Mutational analysis of a nanobody designed against pyridoxamine 5'-phosphate oxidase

The starting design, a 112-residue nanobody, was modelled against the N-terminal helix of pyridoxamine 5'-phosphate oxidase and a neighbouring strand and acidic loop. All structures and binding effects described here were computed, and would need to be confirmed by experiment.

Target sequence: MPTDTFRAIELLGRIPYGRVSASRRALPFTTVTRHLVLDDGRLMLRLHRGYDYHRALDGSVVAYEADNVNSGAADTWSVQFTGTARVAAPAAAERERFGATPRLADGEPFDPVFLRIEPEFVTLHWLTEVPAHHLAHSA

Starting design: EVQLVESGGGLVQAGGSLRLSCVASGIRVRFALLAWYRQPPGNERDWVATIVLDKSGSADSVKGRFTVSRDNAKNTLYLQMNSLEPEDTATYYCWDVSRNIWGQGTLVTVSS

The two are predicted to dock like this:
Amino acid sequence: MPTDTFRAIELLGRIPYGRVSASRRALPFTTVTRHLVLDDGRLMLRLHRGYDYHRALDGSVVAYEADNVNSGAADTWSVQFTGTARVAAPAAAERERFGATPRLADGEPFDPVFLRIEPEFVTLHWLTEVPAHHLAHSA
Amino acid sequence: EVQLVESGGGLVQAGGSLRLSCVASGIRVRFALLAWYRQPPGNERDWVATIVLDKSGSADSVKGRFTVSRDNAKNTLYLQMNSLEPEDTATYYCWDVSRNIWGQGTLVTVSS
């Protein structure tokens, strides 16, 4: 049983944003997305339609990453997985759980589009027990 | 409105057993993605176990000793804790992962 998958799913539930990466016209791109962890362990993503990234993501194998590195916590984690992304309409309850959208995206009204991903190859990393950086008096 | 309420914590001797309950309202535990966490005194919250659909997983430190289960008729998530050790002393929390809703916690103290 892959313990990392269960751990990764709950870690993804602690934070609202991650980064999706794929190729568009043979060039890699990465974009920040709002996500929800669904009751079945899949992710739903919310993006701005006007950026047009959803066209490259739909039907593609993507990489997804989320982490707590900017949280101020002493121990940090990162979750990475791959999966096939599909444009999907969220159920009404799922849309409500996403909450309010930003009003603007690069000065234009935010226009949501949604994708769903099932995590397939999950990797979890921890950076712990960070060595003390010394003040000279501690010698 | 989703609410989670933990109970069943208390003082128990090392080697003993305890069953924690998490009663839910506003969701059906049969279909929810739920987890148990614990916060030892003076420490951050640690993952204990997660249940999703008909599968579950737990932290290595509790594997073989703790079991997560559901009672759909009572809309309740359980954590059965066996072979308790002083290191299991913590406040235990139930968490609805997909909705990001926590219970208030229940204290477990394991004495040596």

Residues were numbered sequentially along each chain, without an antibody scheme. Framework residues Y37 and W47 of the binder lay along the helix, together covering target T3, F6, R7, E10 and R14. CDR2 rested on target F6 and D40, while L33 of CDR1 spanned target I9 and D39. CDR3 reached from the helix to the loop, where binder R99 formed a salt bridge with target D39. Each design was made from, and compared with, the best one so far, termed the reference.

The first mutation, G57->S, replaced a CDR2 glycine that grazed target F6. Predicted binding was diminished in the mutant, and the starting design remained the reference. No reliable pose was obtained, possibly because this position needed the small size or backbone freedom of glycine.

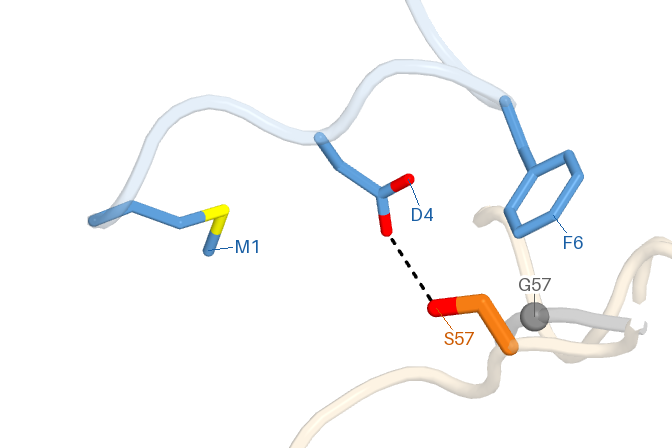
G57->S near target M1, D4 and F6, with the old side chain in gray, the new one in orange and target residues in blue. Only one of the repeated predictions is pictured each time, with dashes for its possible hydrogen bonds; some don't hold up in repeat predictions, and the text doesn't count them.

In CDR3, N100->G removed a side chain in marginal contact with target G13. For this variant, predicted binding persisted essentially unchanged, and the reference was kept. The glycine made no lasting contact, suggesting that the asparagine had contributed little in this design.

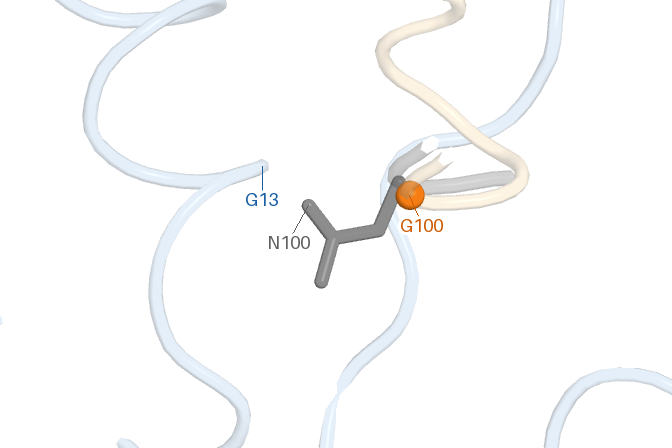
N100->G beside target G13.

V97->T altered a CDR3 valine that lay against target E10. The resulting design was predicted to bind more tightly and became the reference. The threonine kept the packing and added a hydrogen bond to E10. Binder T50 also gained packing and a hydrogen bond with E10, and binder K55 reached target M1, while binder W95 lost its packing on the helix. Threonine resembles valine in shape but carries a hydroxyl, which probably made it a better neighbour for the carboxylate.

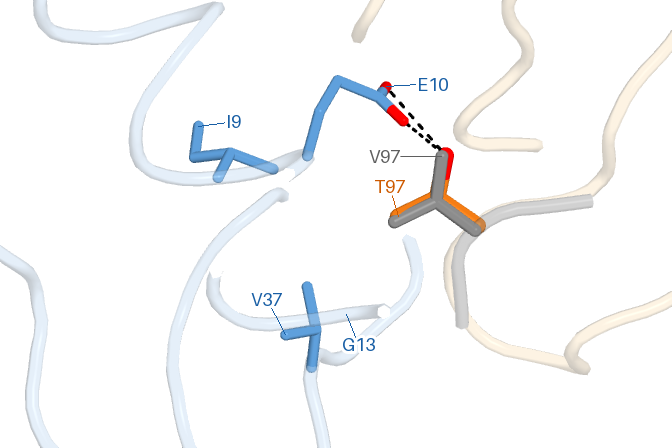
V97->T with target I9, E10, G13 and V37.

A32->S added a hydroxyl to a CDR1 alanine at the edge of target D39. Of the two designs, the better predicted binder was the reference. The serine touched D39 just as lightly, so the contacts did not explain the loss.

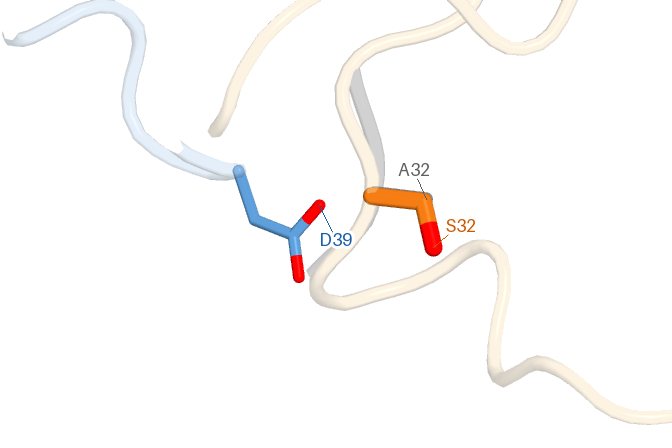
A32->S beside target D39.

L33->E placed a charge where the binder's leucine had rested on target I9 and D39. With the glutamate in place, the target was predicted to be engaged far less well. The variant could not be placed with confidence. An acid would plausibly be repelled by D39 and make a poor partner for the nonpolar I9.

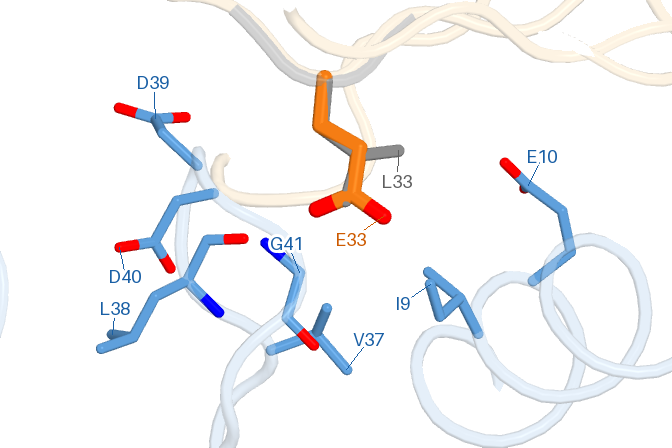
L33->E overlaid on the reference pose, with target I9, E10 and V37 to G41.

T97->H exchanged the binder threonine that both lay against and hydrogen-bonded to target E10. Relative to the reference, computed binding deteriorated sharply. No dependable pose emerged. Histidine can also donate a hydrogen bond, but its ring was probably too large for a site that had accommodated valine and threonine.

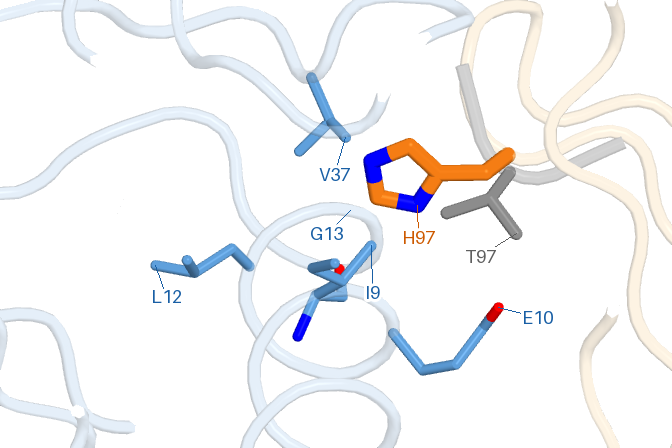
T97->H overlaid on the reference pose, with target I9, E10, L12, G13 and V37.

V52->I lengthened a CDR2 side chain that sat against target F6 and D40. Predicted binding was greatly enhanced, and this mutant, which also carried T97, became the reference. The isoleucine kept both contacts and reached target I9, which binder L33 no longer touched. The extra carbon probably allowed fuller coverage of the hydrophobic patch formed by F6 and I9.

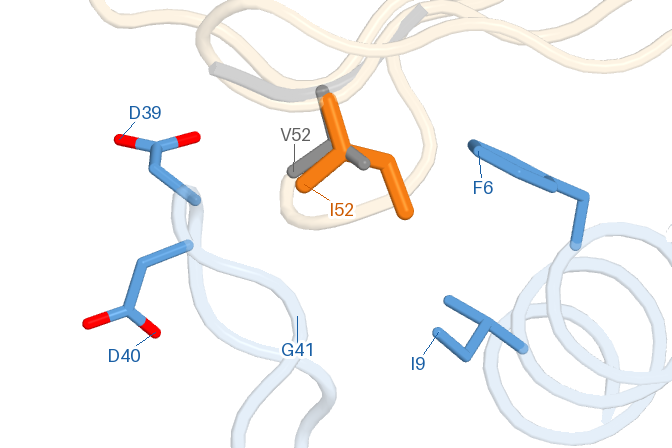
V52->I with target F6, I9, D39, D40 and G41.

S56->F put an aromatic ring on a CDR2 position that only brushed target F6. For this variant, binding was expected to deteriorate severely. The ring made no more contact with F6 than serine had. Binder Y37 and W95 gained hydrogen bonds to the helix, but target E10 lost its packing with binder W47 and its hydrogen bond to T50, and binder S98 came away from target L38. The bulk may have shifted the binder's seating.

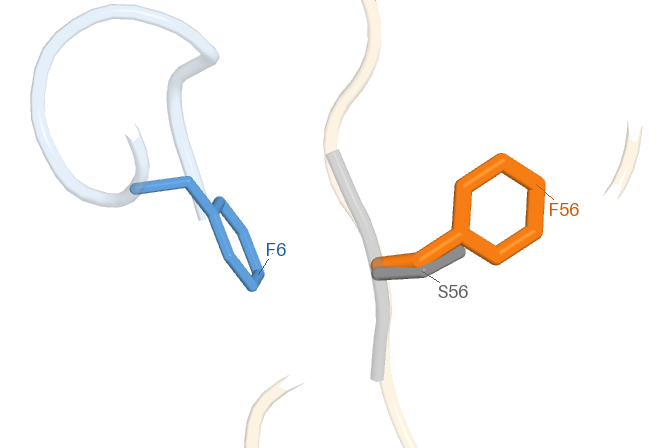
S56->F beside target F6.

L33->R introduced a positive charge at the CDR1 leucine, which now rested only on target D39. The resulting design was a far looser binder in the prediction, and its pose was uncertain. Although arginine could in principle pair with D39, the site appeared to need the shape and nonpolar character of leucine more than a complementary charge.

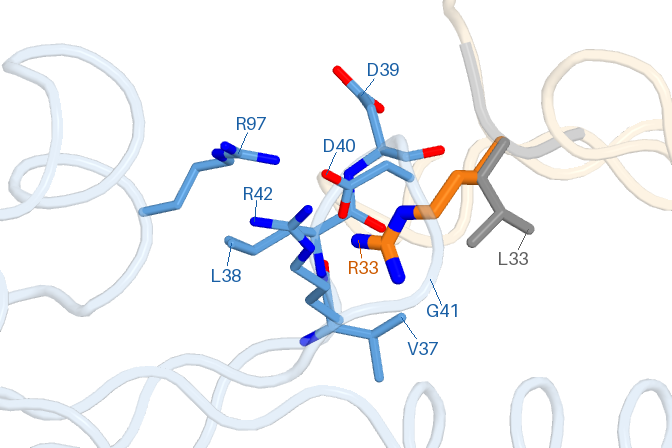
L33->R overlaid on the reference pose, with target V37 to R42 and R97.

L33->M replaced the same leucine, against target D39, with an unbranched hydrophobic residue. Of the two, the reference was by far the better predicted binder. The methionine touched target I9, E10 and D39, and binder W95 gained a hydrogen bond to E10. However, binder I52 and Y37 lost their packing on I9 and E10, respectively, and binder N100 lost a hydrogen bond it had by then formed with the target G13 backbone. The longer side chain probably gained its contacts at its neighbours' expense.

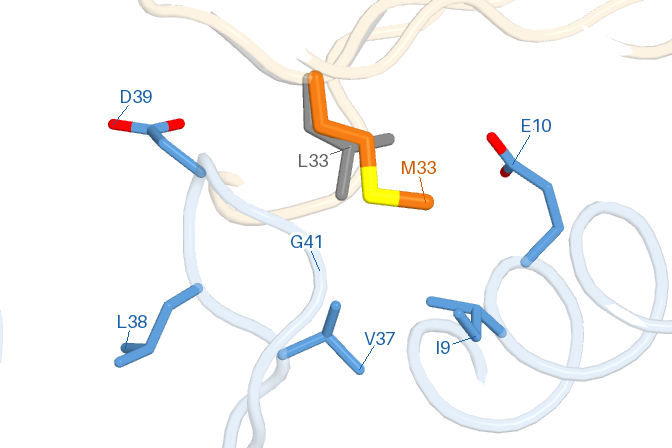
L33->M with target I9, E10, V37, L38, D39 and G41.

S56->T added a methyl group to the binder serine on the fringe of target F6. With threonine in place, the modelled binding was about as good as that of the reference, which was retained. Contact with F6 stayed slight, suggesting that this position tolerated a small polar substitute though not a large ring.

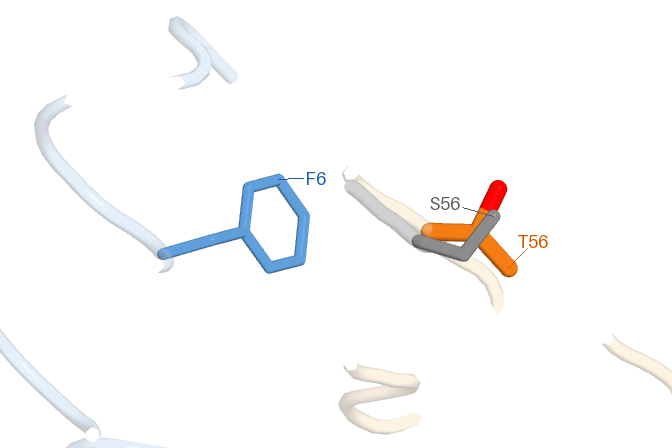
S56->T beside target F6.

L33->P substituted proline for the binder leucine lying on target D39. Relative to the reference, predicted binding fell steeply. The proline still met D39, but surrounding contacts were rearranged: among other changes, binder S98 traded packing on target L38 for a hydrogen bond to the V37 backbone, and binder N100 lost its bond to target G13. Proline may have distorted the backbone while filling less of the leucine's space.

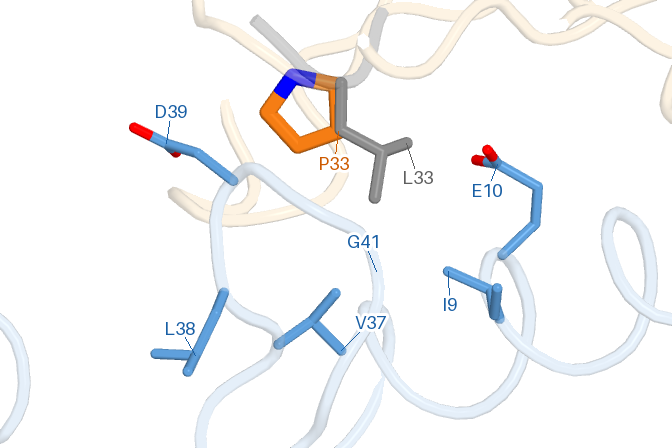
L33->P with target I9, E10, V37, L38, D39 and G41.

G57->P changed the CDR2 glycine that lightly touched target F6. The mutant's predicted binding was greatly diminished, and no well-defined complex was found. Together with the serine result, this suggested a need for glycine's compactness or flexibility, to which the rigid proline was especially ill suited.

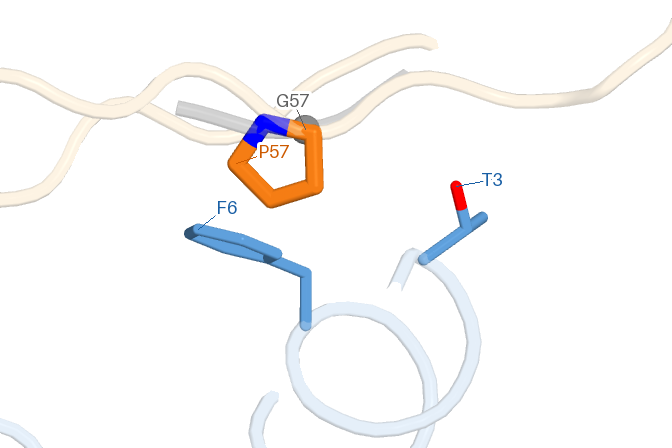
G57->P overlaid on the reference pose, with target T3 and F6.

T50->E replaced a CDR2 threonine that contacted target F6 and E10 and hydrogen-bonded to the latter. For this variant, binding was computed to deteriorate markedly. It yielded no trustworthy pose, probably because a hydrogen-bond donor to E10 had become a longer side chain of like charge.

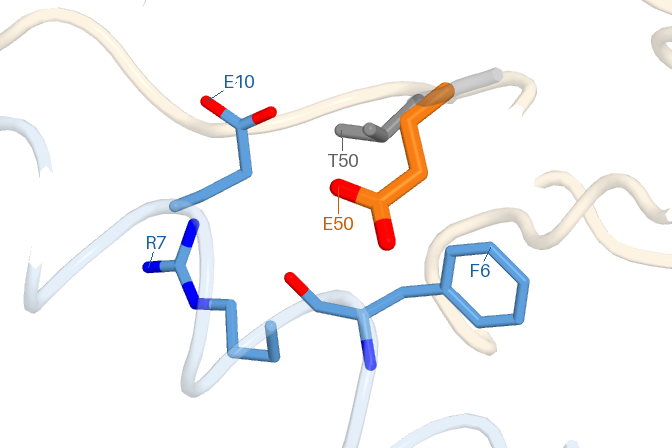
T50->E overlaid on the reference pose, with target F6, R7 and E10.

K55->R kept the charge of a CDR2 lysine that leaned on target M1. The resulting design was predicted to bind about as tightly as the reference and was not carried forward. The arginine left M1 and only skimmed target F6, implying that the M1 contact mattered little.

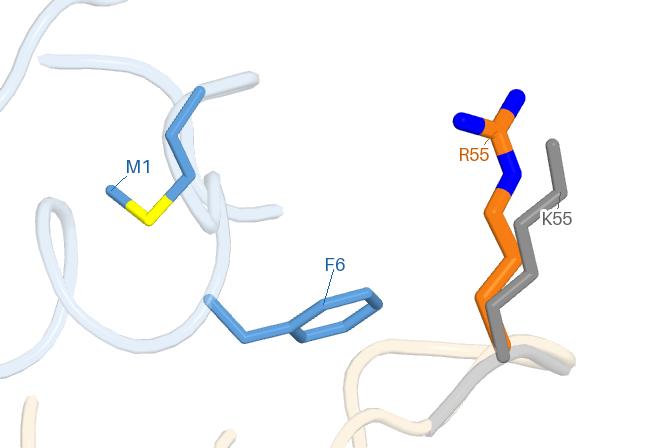
K55->R with target M1 and F6.

N100->R exchanged the CDR3 asparagine that hydrogen-bonded to the backbone of target G13. Of the two, the better predicted binder was the variant, which became the reference. The arginine bonded to the backbones of both target G13 and R14. Binder W95 gained a hydrogen bond to target E10, and binder S98 swapped its bond to target D39 for one to the V37 backbone. Arginine's reach and charge probably suited the exposed carbonyls at the end of the helix, which glycine had no side chain to engage.

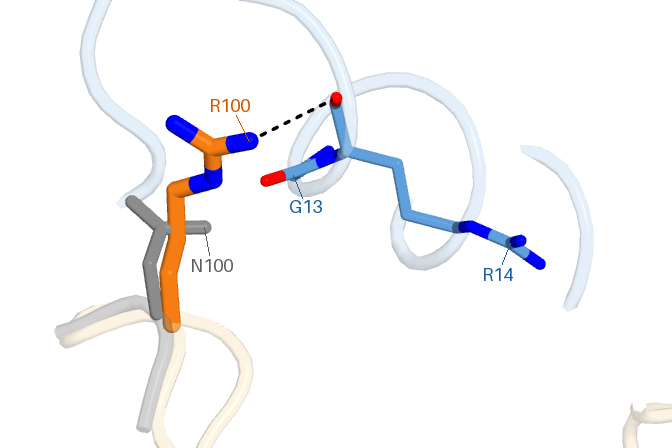
N100->R with target G13 and R14.

L53->I moved the branch point of a CDR2 leucine that lay against target D40. With isoleucine in place, the target was predicted to be engaged less well. The new residue held no stable contact, and binder S98 lost its packing on target D39. Branching nearer the backbone may have kept the side chain from reaching the loop.

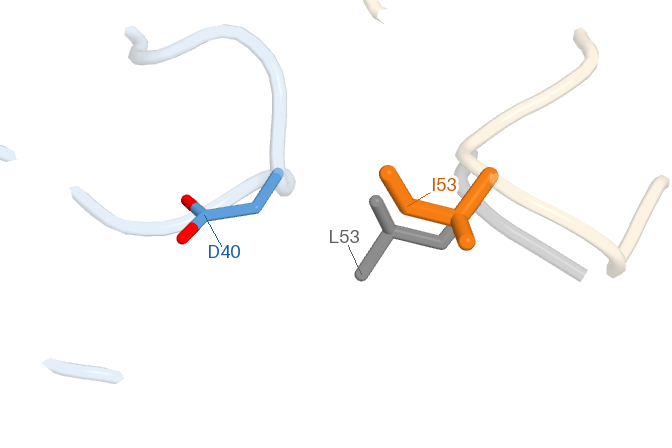
L53->I beside target D40.

A32->R placed a long basic side chain at the CDR1 alanine that scarcely met target D39. Relative to the reference, predicted binding deteriorated greatly. The binder could not be positioned reliably. Since serine had also been disfavoured, the site may have required a small nonpolar residue despite the nearby acid.

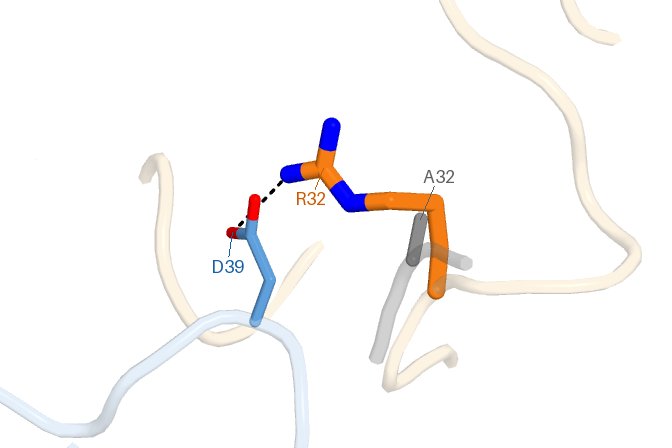
A32->R overlaid on the reference pose, with target D39.

The best design overall was V52->I/V97->T/N100->R. It had a confidently modelled interface and was predicted to bind far better than the starting design.

Final design: EVQLVESGGGLVQAGGSLRLSCVASGIRVRFALLAWYRQPPGNERDWVATIILDKSGSADSVKGRFTVSRDNAKNTLYLQMNSLEPEDTATYYCWDTSRRIWGQGTLVTVSS

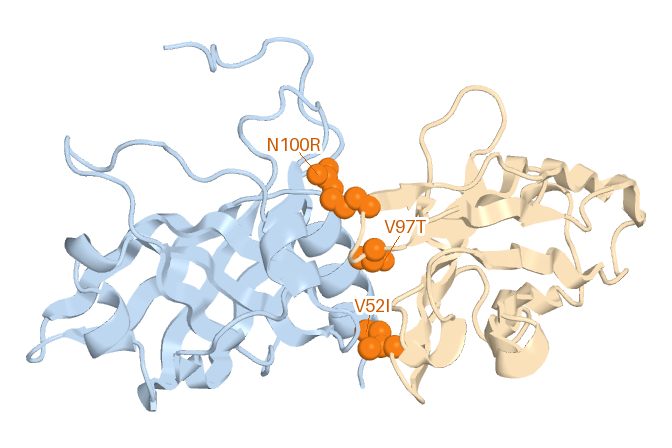
The final complex, with the target in pale blue, the binder in pale orange and the side chains of V52->I/V97->T/N100->R as orange spheres.

Taken together, the predictions favoured a binder that matched the changing chemistry along the target helix. Target F6 and I9 called for hydrophobic cover, supplied by binder I52 and, over F6, by W47. Target E10 was best met by neutral hydrogen-bond donors: compact threonines at binder positions 50 and 97, supported by Y37 and W95. The backbone of target G13 and R14 suited arginine at binder position 100. At the strand and acidic loop, the predictions favoured leucine at binder positions 33 and 53, alongside the hydrogen bonds of S98 and the salt bridge of R99, neither of which was varied. They disfavoured acids at binder positions 33 and 50, rings at 56 and 97, and every replacement tried for A32, L33 and G57, including arginines placed beside target D39.